# Tuning a minibinder against a class IV adenylate cyclase

The target is a class IV adenylate cyclase from a Spirochaetota bacterium: MLEVEIKSRCSDLDGVKKTIVESGGTFISTEVEEDWYFNHPGRDFGKTDEALRIRKVNDMVFCTYKGPKLGGKTKTRFEKEVQIHDAVAMQEILQKLGFILYGTVQKKRDVYLLNEVTICCDDVKGLGTFVELEMISNNKEEAEKRLFALAEKLGLSDFITTSYLEMVKGE

The starting design is an 85-residue minibinder: MTVRELLERLGFTDVDNVLADLSSFAVRFRFRLGELASDSESKAEGKALHNQVIALIRESGGDPDVELPPSVAAFLAEQDERRRR

Co-folded model of the target and the binder:
Amino acid sequence: MLEVEIKSRCSDLDGVKKTIVESGGTFISTEVEEDWYFNHPGRDFGKTDEALRIRKVNDMVFCTYKGPKLGGKTKTRFEKEVQIHDAVAMQEILQKLGFILYGTVQKKRDVYLLNEVTICCDDVKGLGTFVELEMISNNKEEAEKRLFALAEKLGLSDFITTSYLEMVKGE
Amino acid sequence: MTVRELLERLGFTDVDNVLADLSSFAVRFRFRLGELASDSESKAEGKALHNQVIALIRESGGDPDVELPPSVAAFLAEQDERRRR
Repeated sequence: MLEVEIKSRCSDLDGVKKTIVESGGTFISTEVEEDWYFNHPGRDFGKTDEALRIRKVNDMVFCTYKGPKLGGKTKTRFEKEVQIHDAVAMQEILQKLGFILYGTVQKKRDVYLLNEVTICCDDVKGLGTFVELEMISNNKEEAEKRLFALAEKLGLSDFITTSYLEMVKGE
Repeated sequence: MTVRELLERLGFTDVDNVLADLSSFAVRFRFRLGELASDSESKAEGKALHNQVIALIRESGGDPDVELPPSVAAFLAEQDERRRR
């Protein structure tokens, strides 16, 4: 099954969270994340549809690589994430290999589960507040219909398709 | 399979203390499941599974002996098979 998601700007995260809980949703976690995204001058990950990231979350650090989407009908990509002990040391290794720090994203994310939908209430430094709704499905159109119906019940109406990294870089 | 059995299989020690701080545990558990995946589909399935397990633990009052859905064992078996290839 593939991940289907929608994202909306939202000026009232507390109101959305209250509605989620009143609707029978369950709080899952709060994550404070600082992501360091890297690019390579000779490869340009924006053109190749790749991502390389060091993510700091709580007392943990992770290194993640996401490969390009494969094939026409499938949107699956190679993806690996591994915990590391030292973000700065890993950054130094990547820089010696020719990678450059391309952008950073800092956010506080509150995660809820309502039925089969994951709802993320995000406060993104320098960008404002957002709600992401996501679920796994074999039917993208049916899933999107369900996600937009729930978003309407949450009072969301300002949908966007840009990533936080794209917003930070002005893309 | 129980929550305790899952956590021990994933390398968590001292399960009762780990579950006493469920907010901290939930984030660690998500990433431990994420490390098993090798593609975006498996990672999305692992994330969905993580959220269901955490919700179940919260609804049980943090009971490590609560029984998990069969899909948990199926996901682990699928990731084990993929890692051997």

The site lies mostly on the target's β-strands. Binder helix 2 covers a hydrophobic patch of target V57, M60 and F62, bordered by charged R55 and E81. The binder loop that follows runs alongside the target backbone at R77 and E79. Helix 3 then crosses the target's acidic E3 and E134 and reaches its nonpolar I136, L113 and I28.

All structures and binding effects here are computed predictions, not measurements. Each mutant is built on, and compared with, the best design so far, called the incumbent.

## 1. V27G/E35P/E41D

V27G/E35P/E41D scores below the starting design and is dropped. Binder V27 rests against target E31 and M60, contacts that glycine cannot keep. Proline at 35 gives up a hydrogen bond to the target Q83 backbone, while D41 leaves target M1 and L2 to bond with T76. Glycine and proline also tend to destabilize helices, so helix 2 may suffer, though no single substitution can be blamed.

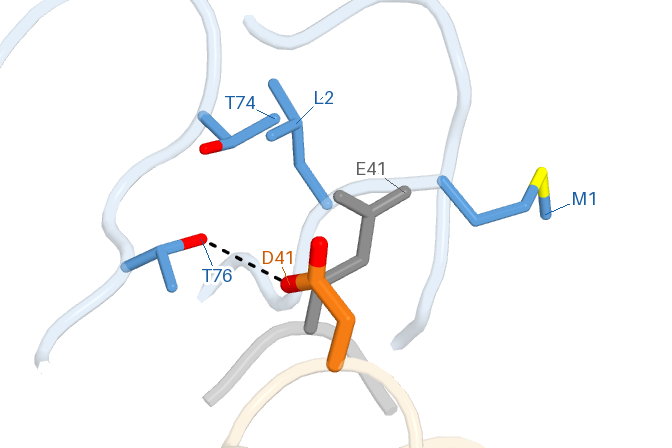
E41D, with the old side chain in gray, the new one in orange, and target M1, L2, T74 and T76 in blue. Throughout, dashed lines are the polar contacts of just the one model drawn; a bond that most other predictions lack is treated as absent in the text.

## 2. L22F

L22F scores above the starting design and becomes the incumbent. Leucine at this helix 2 position makes no lasting contact with the target, whereas phenylalanine just reaches target I28. Next door, binder S23 settles against target S29, although binder R30 loses its salt bridge to target E33. The ring's own contact is so light that the benefit may come from a small adjustment in how the helix sits.

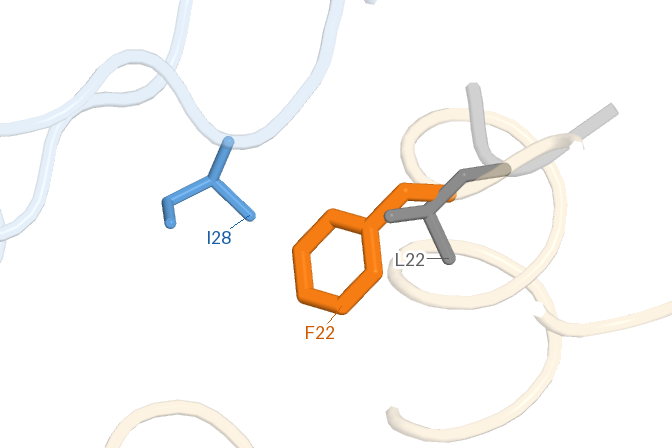
L22F beside target I28.

## 3. F31Y/E35M/A55R

With F31Y/E35M/A55R, the design scores above the incumbent, and all three substitutions carry forward. Binder Y31 keeps the old ring's contacts with target V57, F62 and E81, and adds packing and a hydrogen bond to target R55. Tyrosine plausibly suits a greasy patch with a polar rim.

Binder M35 trades the hydrogen bond to the target Q83 backbone for broad contact with F62, E81, V82 and Q83, and removes a negative charge near E81. On helix 3, the binder's new R55 bonds to the target N115 backbone, where alanine had no stable contact. Any of the three could be responsible.

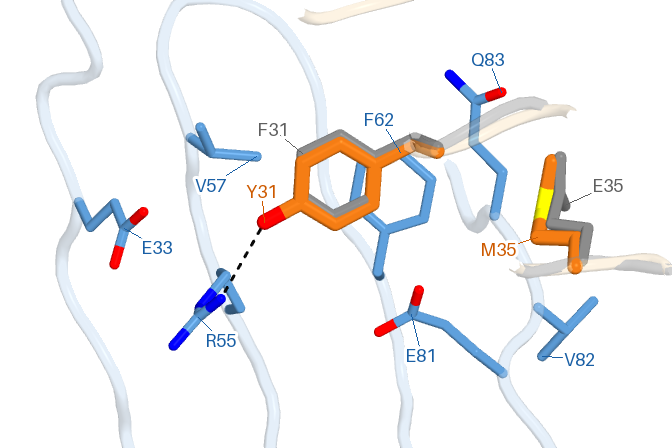
F31Y and E35M with target R55, V57, F62, E81, V82 and Q83.

## 4. M35K/K47Y

M35K/K47Y scores far below the incumbent and is discarded. Lysine at 35 only grazes target Q83, abandoning methionine's spread over F62, E81 and V82. On helix 3, Y47 still lies against target E3 and I136 but cannot replace lysine's salt bridges to E3 and E134. The cost could come from lost packing, lost charge pairing or both.

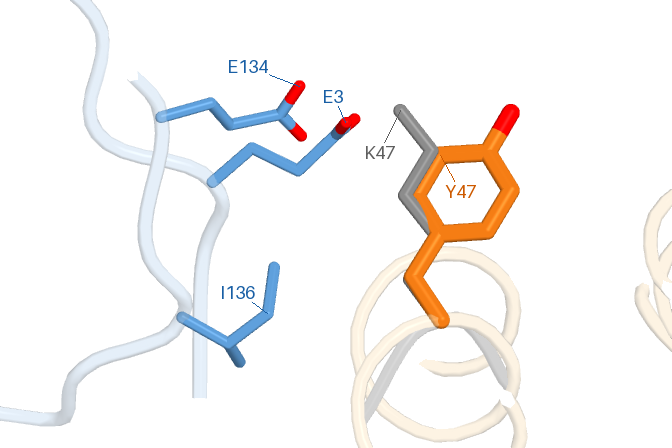
K47Y with target E3, E134 and I136.

## 5. Y31E/S40R/I54L

Y31E/S40R/I54L also scores far below the incumbent. Glutamate at binder position 31 keeps only the packing with target F62 and brings a negative charge close to target E81. Binder R40 loses serine's hydrogen bonds to the target R77 backbone and puts a positive charge near that arginine. Position 54 is marginal with either side chain, so the lost contacts and like-charge pairs at 31 and 40 are the likelier causes.

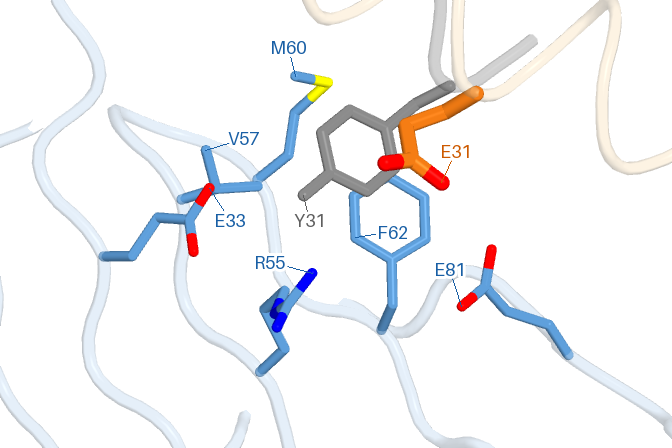
Y31E with target R55, V57, F62 and E81.

## 6. S38D

S38D scores about level with the incumbent, so serine stays. This loop residue keeps its main-chain hydrogen bond to target E79, and its hydrogen bond to target K80 becomes a salt bridge. The charge pair may gain little because water competes well for charged groups.

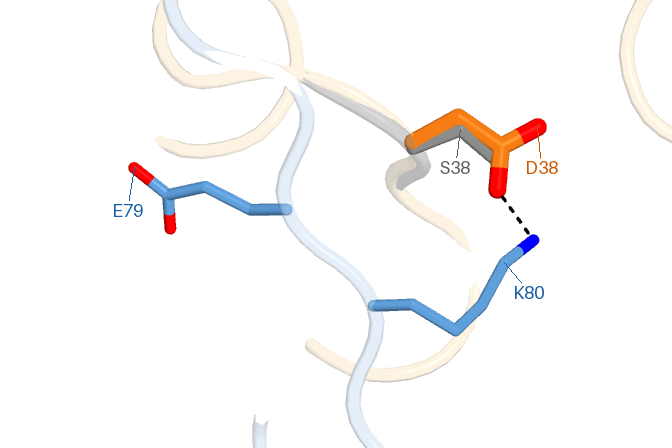
S38D with target E79 and K80.

## 7. F22L/M35Q/R55A

F22L/M35Q/R55A, which restores two starting residues, scores below the incumbent and is set aside. Binder L22 loses the light touch on target I28, and A55 sits against target T26 instead of bonding to the N115 backbone. Binder Q35 retains target F62 and V82 and bonds to the Q83 backbone, but lets go of E81. Since L22F helps on its own, undoing it probably explains some of the drop.

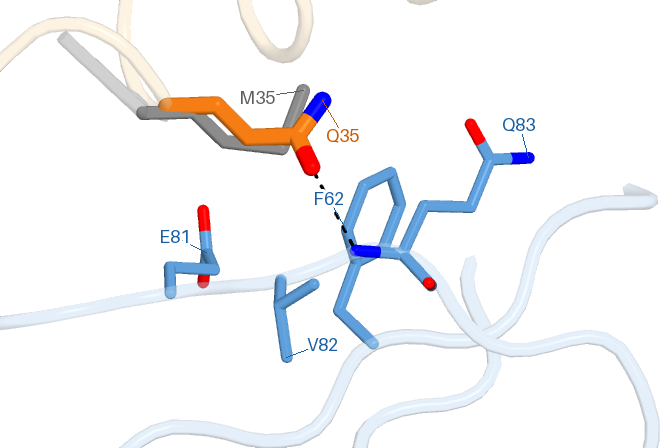
M35Q with target F62, E81, V82 and Q83.

## 8. S40P

S40P scores about the same as the incumbent and is not kept. Proline has neither a backbone NH nor a hydroxyl, and serine's hydrogen bonds to target R77 give way to faint contacts with T76, R77 and F78. Binder S38 also loses its backbone bond to target E79. Proline is often comfortable at the start of a helix, which may compensate, as may binder K43 moving its salt bridge from target E81 to E3.

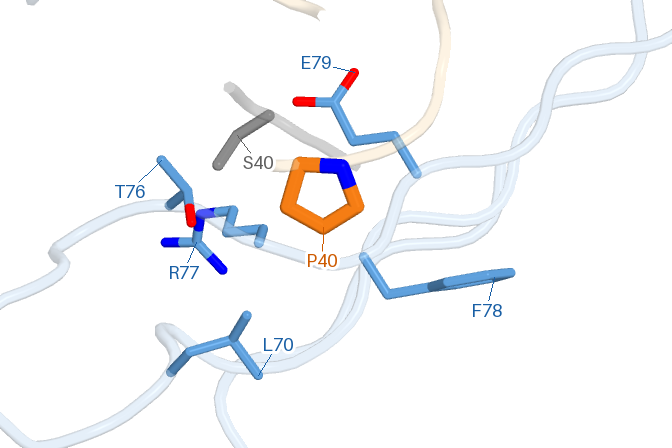
S40P with target T76, R77, F78 and E79.

## 9. K47S

K47S scores on a par with the incumbent, which stays. Serine still meets target I136 but gives up the salt bridges to E3 and E134, so these seem to add little net predicted affinity. That points toward M35K as the trouble in mutant 4, although a bulky tyrosine at 47 could carry its own cost.

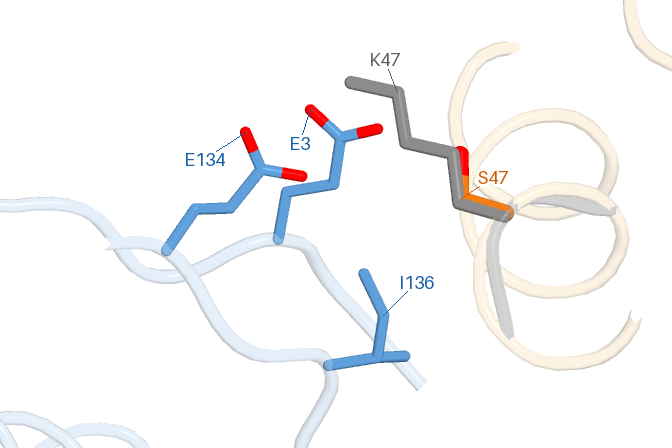
K47S with target E3, E134 and I136.

## 10. E41H/A48P

E41H/A48P scores roughly even with the incumbent and is not adopted. Either residue at binder position 41 only brushes target M1 and T76, and P48 leans on target I136 as alanine does. Binder N51 loses its hydrogen bond to target T118. A proline inside helix 3 would usually be costly, and the contacts do not explain why it is tolerated.

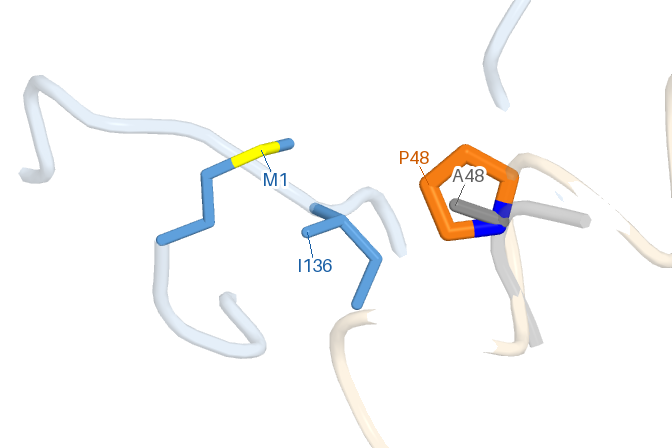
A48P with target M1 and I136.

## 11. F22Y/M35Q/F75Y

F22Y/M35Q/F75Y scores about level, leaving the incumbent in place. Binder Y22 skims target I28 as phenylalanine does, and position 75 on helix 4 remains out of contact. Binder Q35 again exchanges packing with target E81 for a bond to the Q83 backbone. Glutamine thus looks an adequate stand-in for methionine, suggesting that mutant 7 suffers mainly from its reversions.

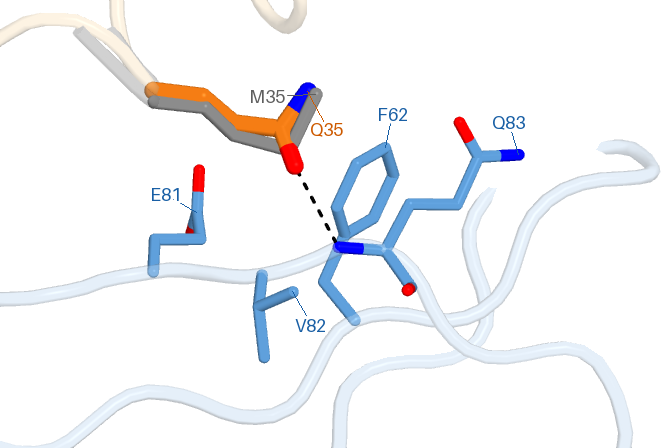
M35Q beside target F62, E81, V82 and Q83.

## 12. V27Y/S40R/N51W

V27Y/S40R/N51W scores far below the incumbent and is rejected. Where valine meets only target E31, binder Y27 also covers V57, M60 and F62 and bonds to target R55. The binder shifts, and its Y31 loses hold of target R55 and V57, as though the tyrosines compete for one patch.

Binder R40 again forfeits the bonds to target R77, resting on T76 instead. Binder W51 lies against target V111, L113 and T118 without asparagine's hydrogen bond to T118. The added bulk may be displacing a better arrangement.

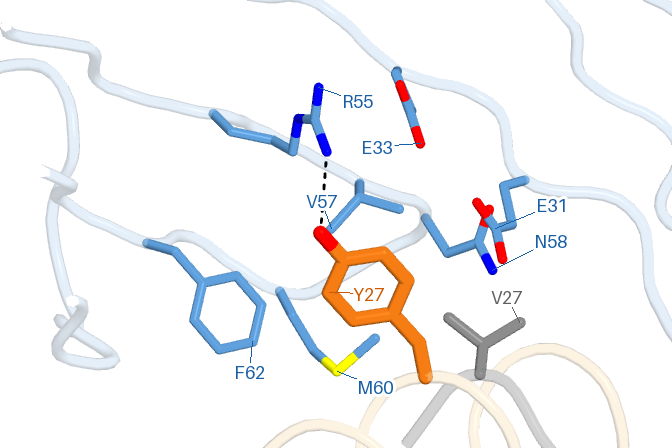
V27Y with target E31, R55, V57, M60 and F62.

## 13. S23H/S38N

S23H/S38N scores much like the incumbent, and both serines remain. On helix 2, S23 contacts target S29 and bonds to the T30 backbone, while histidine contacts F27 and I28 and bonds to the I28 backbone. Binder N38 reproduces serine's bonds to target E79 and K80. Both look like even trades.

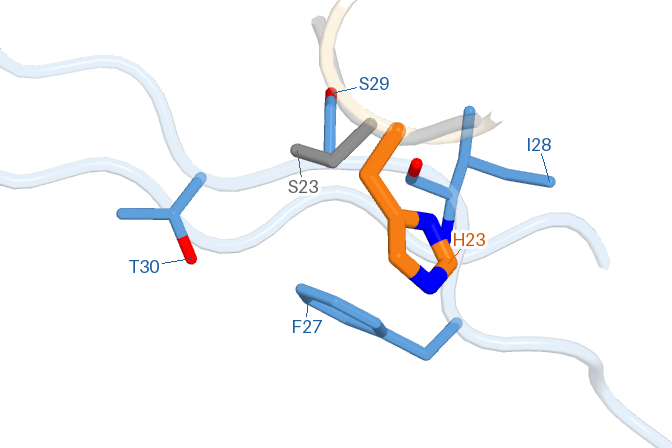
S23H with target F27, I28, S29 and T30.

## 14. H50Y/R58I

H50Y/R58I scores above the incumbent and replaces it. On helix 3, Y50 comes lightly against target I28, where histidine has no persistent contact. Binder I58 gives up arginine's bond to the target F27 backbone for slight contact with T26 and I28, and binder F22 now packs more firmly against I28. A more nonpolar enclosure around that isoleucine is a plausible reason, though neither substitution is tested alone.

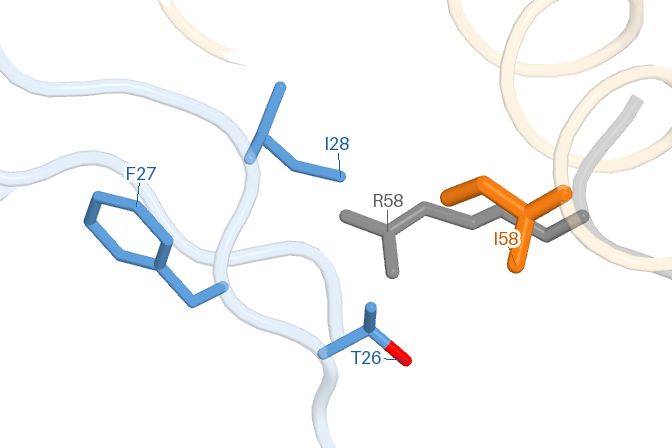
R58I with target T26, F27 and I28.

## 15. Y31V/A37K

Y31V/A37K scores far below the new incumbent and is dropped. Valine at 31 reaches only target F62, losing R55, V57 and E81, and binder M35 comes away from target F62 and E81 too. Loop position 37 grazes target E79 and K80 before and after. The missing ring is the likelier cause, perhaps partly because it supports the nearby methionine.

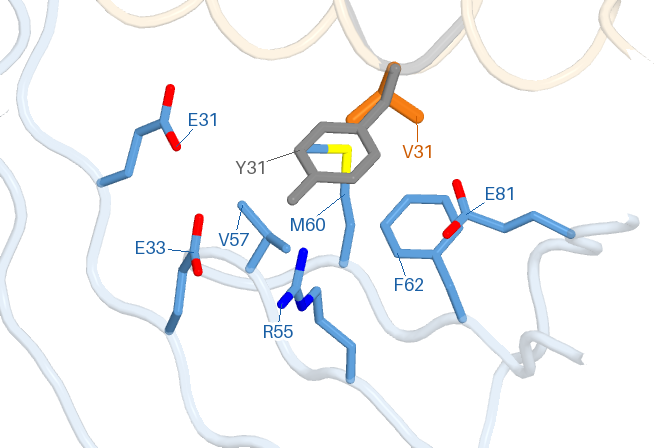
Y31V with target R55, V57, F62 and E81.

## What this target wants from a binder

The best design is mutant 14, which carries L22F/F31Y/E35M/H50Y/A55R/R58I. It scores far above the start, and its interface is predicted with confidence.

Its sequence is: MTVRELLERLGFTDVDNVLADFSSFAVRFRYRLGMLASDSESKAEGKALYNQVIRLIIESGGDPDVELPPSVAAFLAEQDERRRR

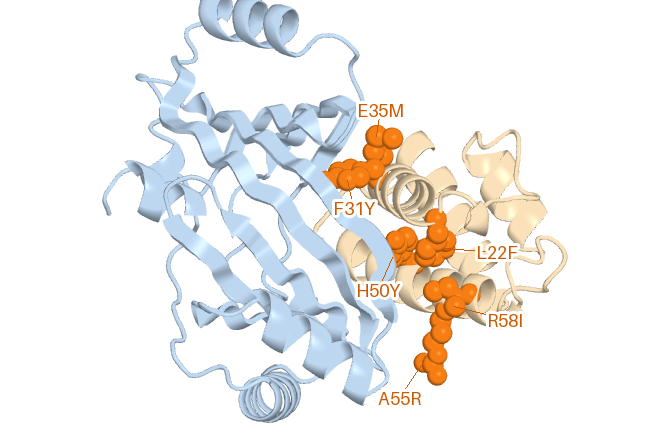
The final complex, with the target in pale blue, the binder in pale orange, and side chains that differ from the start as orange spheres.

The predictions favor an interface anchored by binder positions 31 and 35. At 31, they prefer an aromatic ring over target V57 and F62, with tyrosine also bonding to target R55. At 35, they prefer a long, uncharged side chain, methionine or glutamine, against target F62 and V82. Around target I28, they favor an aromatic residue at binder position 22, together with Y50 and I58. Arginine at binder position 55 may help, but is never tested alone.

Polar contacts at binder positions 23, 38 and 47 appear more negotiable, and adding or removing salt bridges at the last two changes little. The substitutions to avoid, each seen only in combination, are glutamate or valine at 31, lysine or proline at 35, arginine at 40, and glycine or tyrosine at 27. In these models, extra contacts are a poor bargain if they pull binder Y31 off its patch.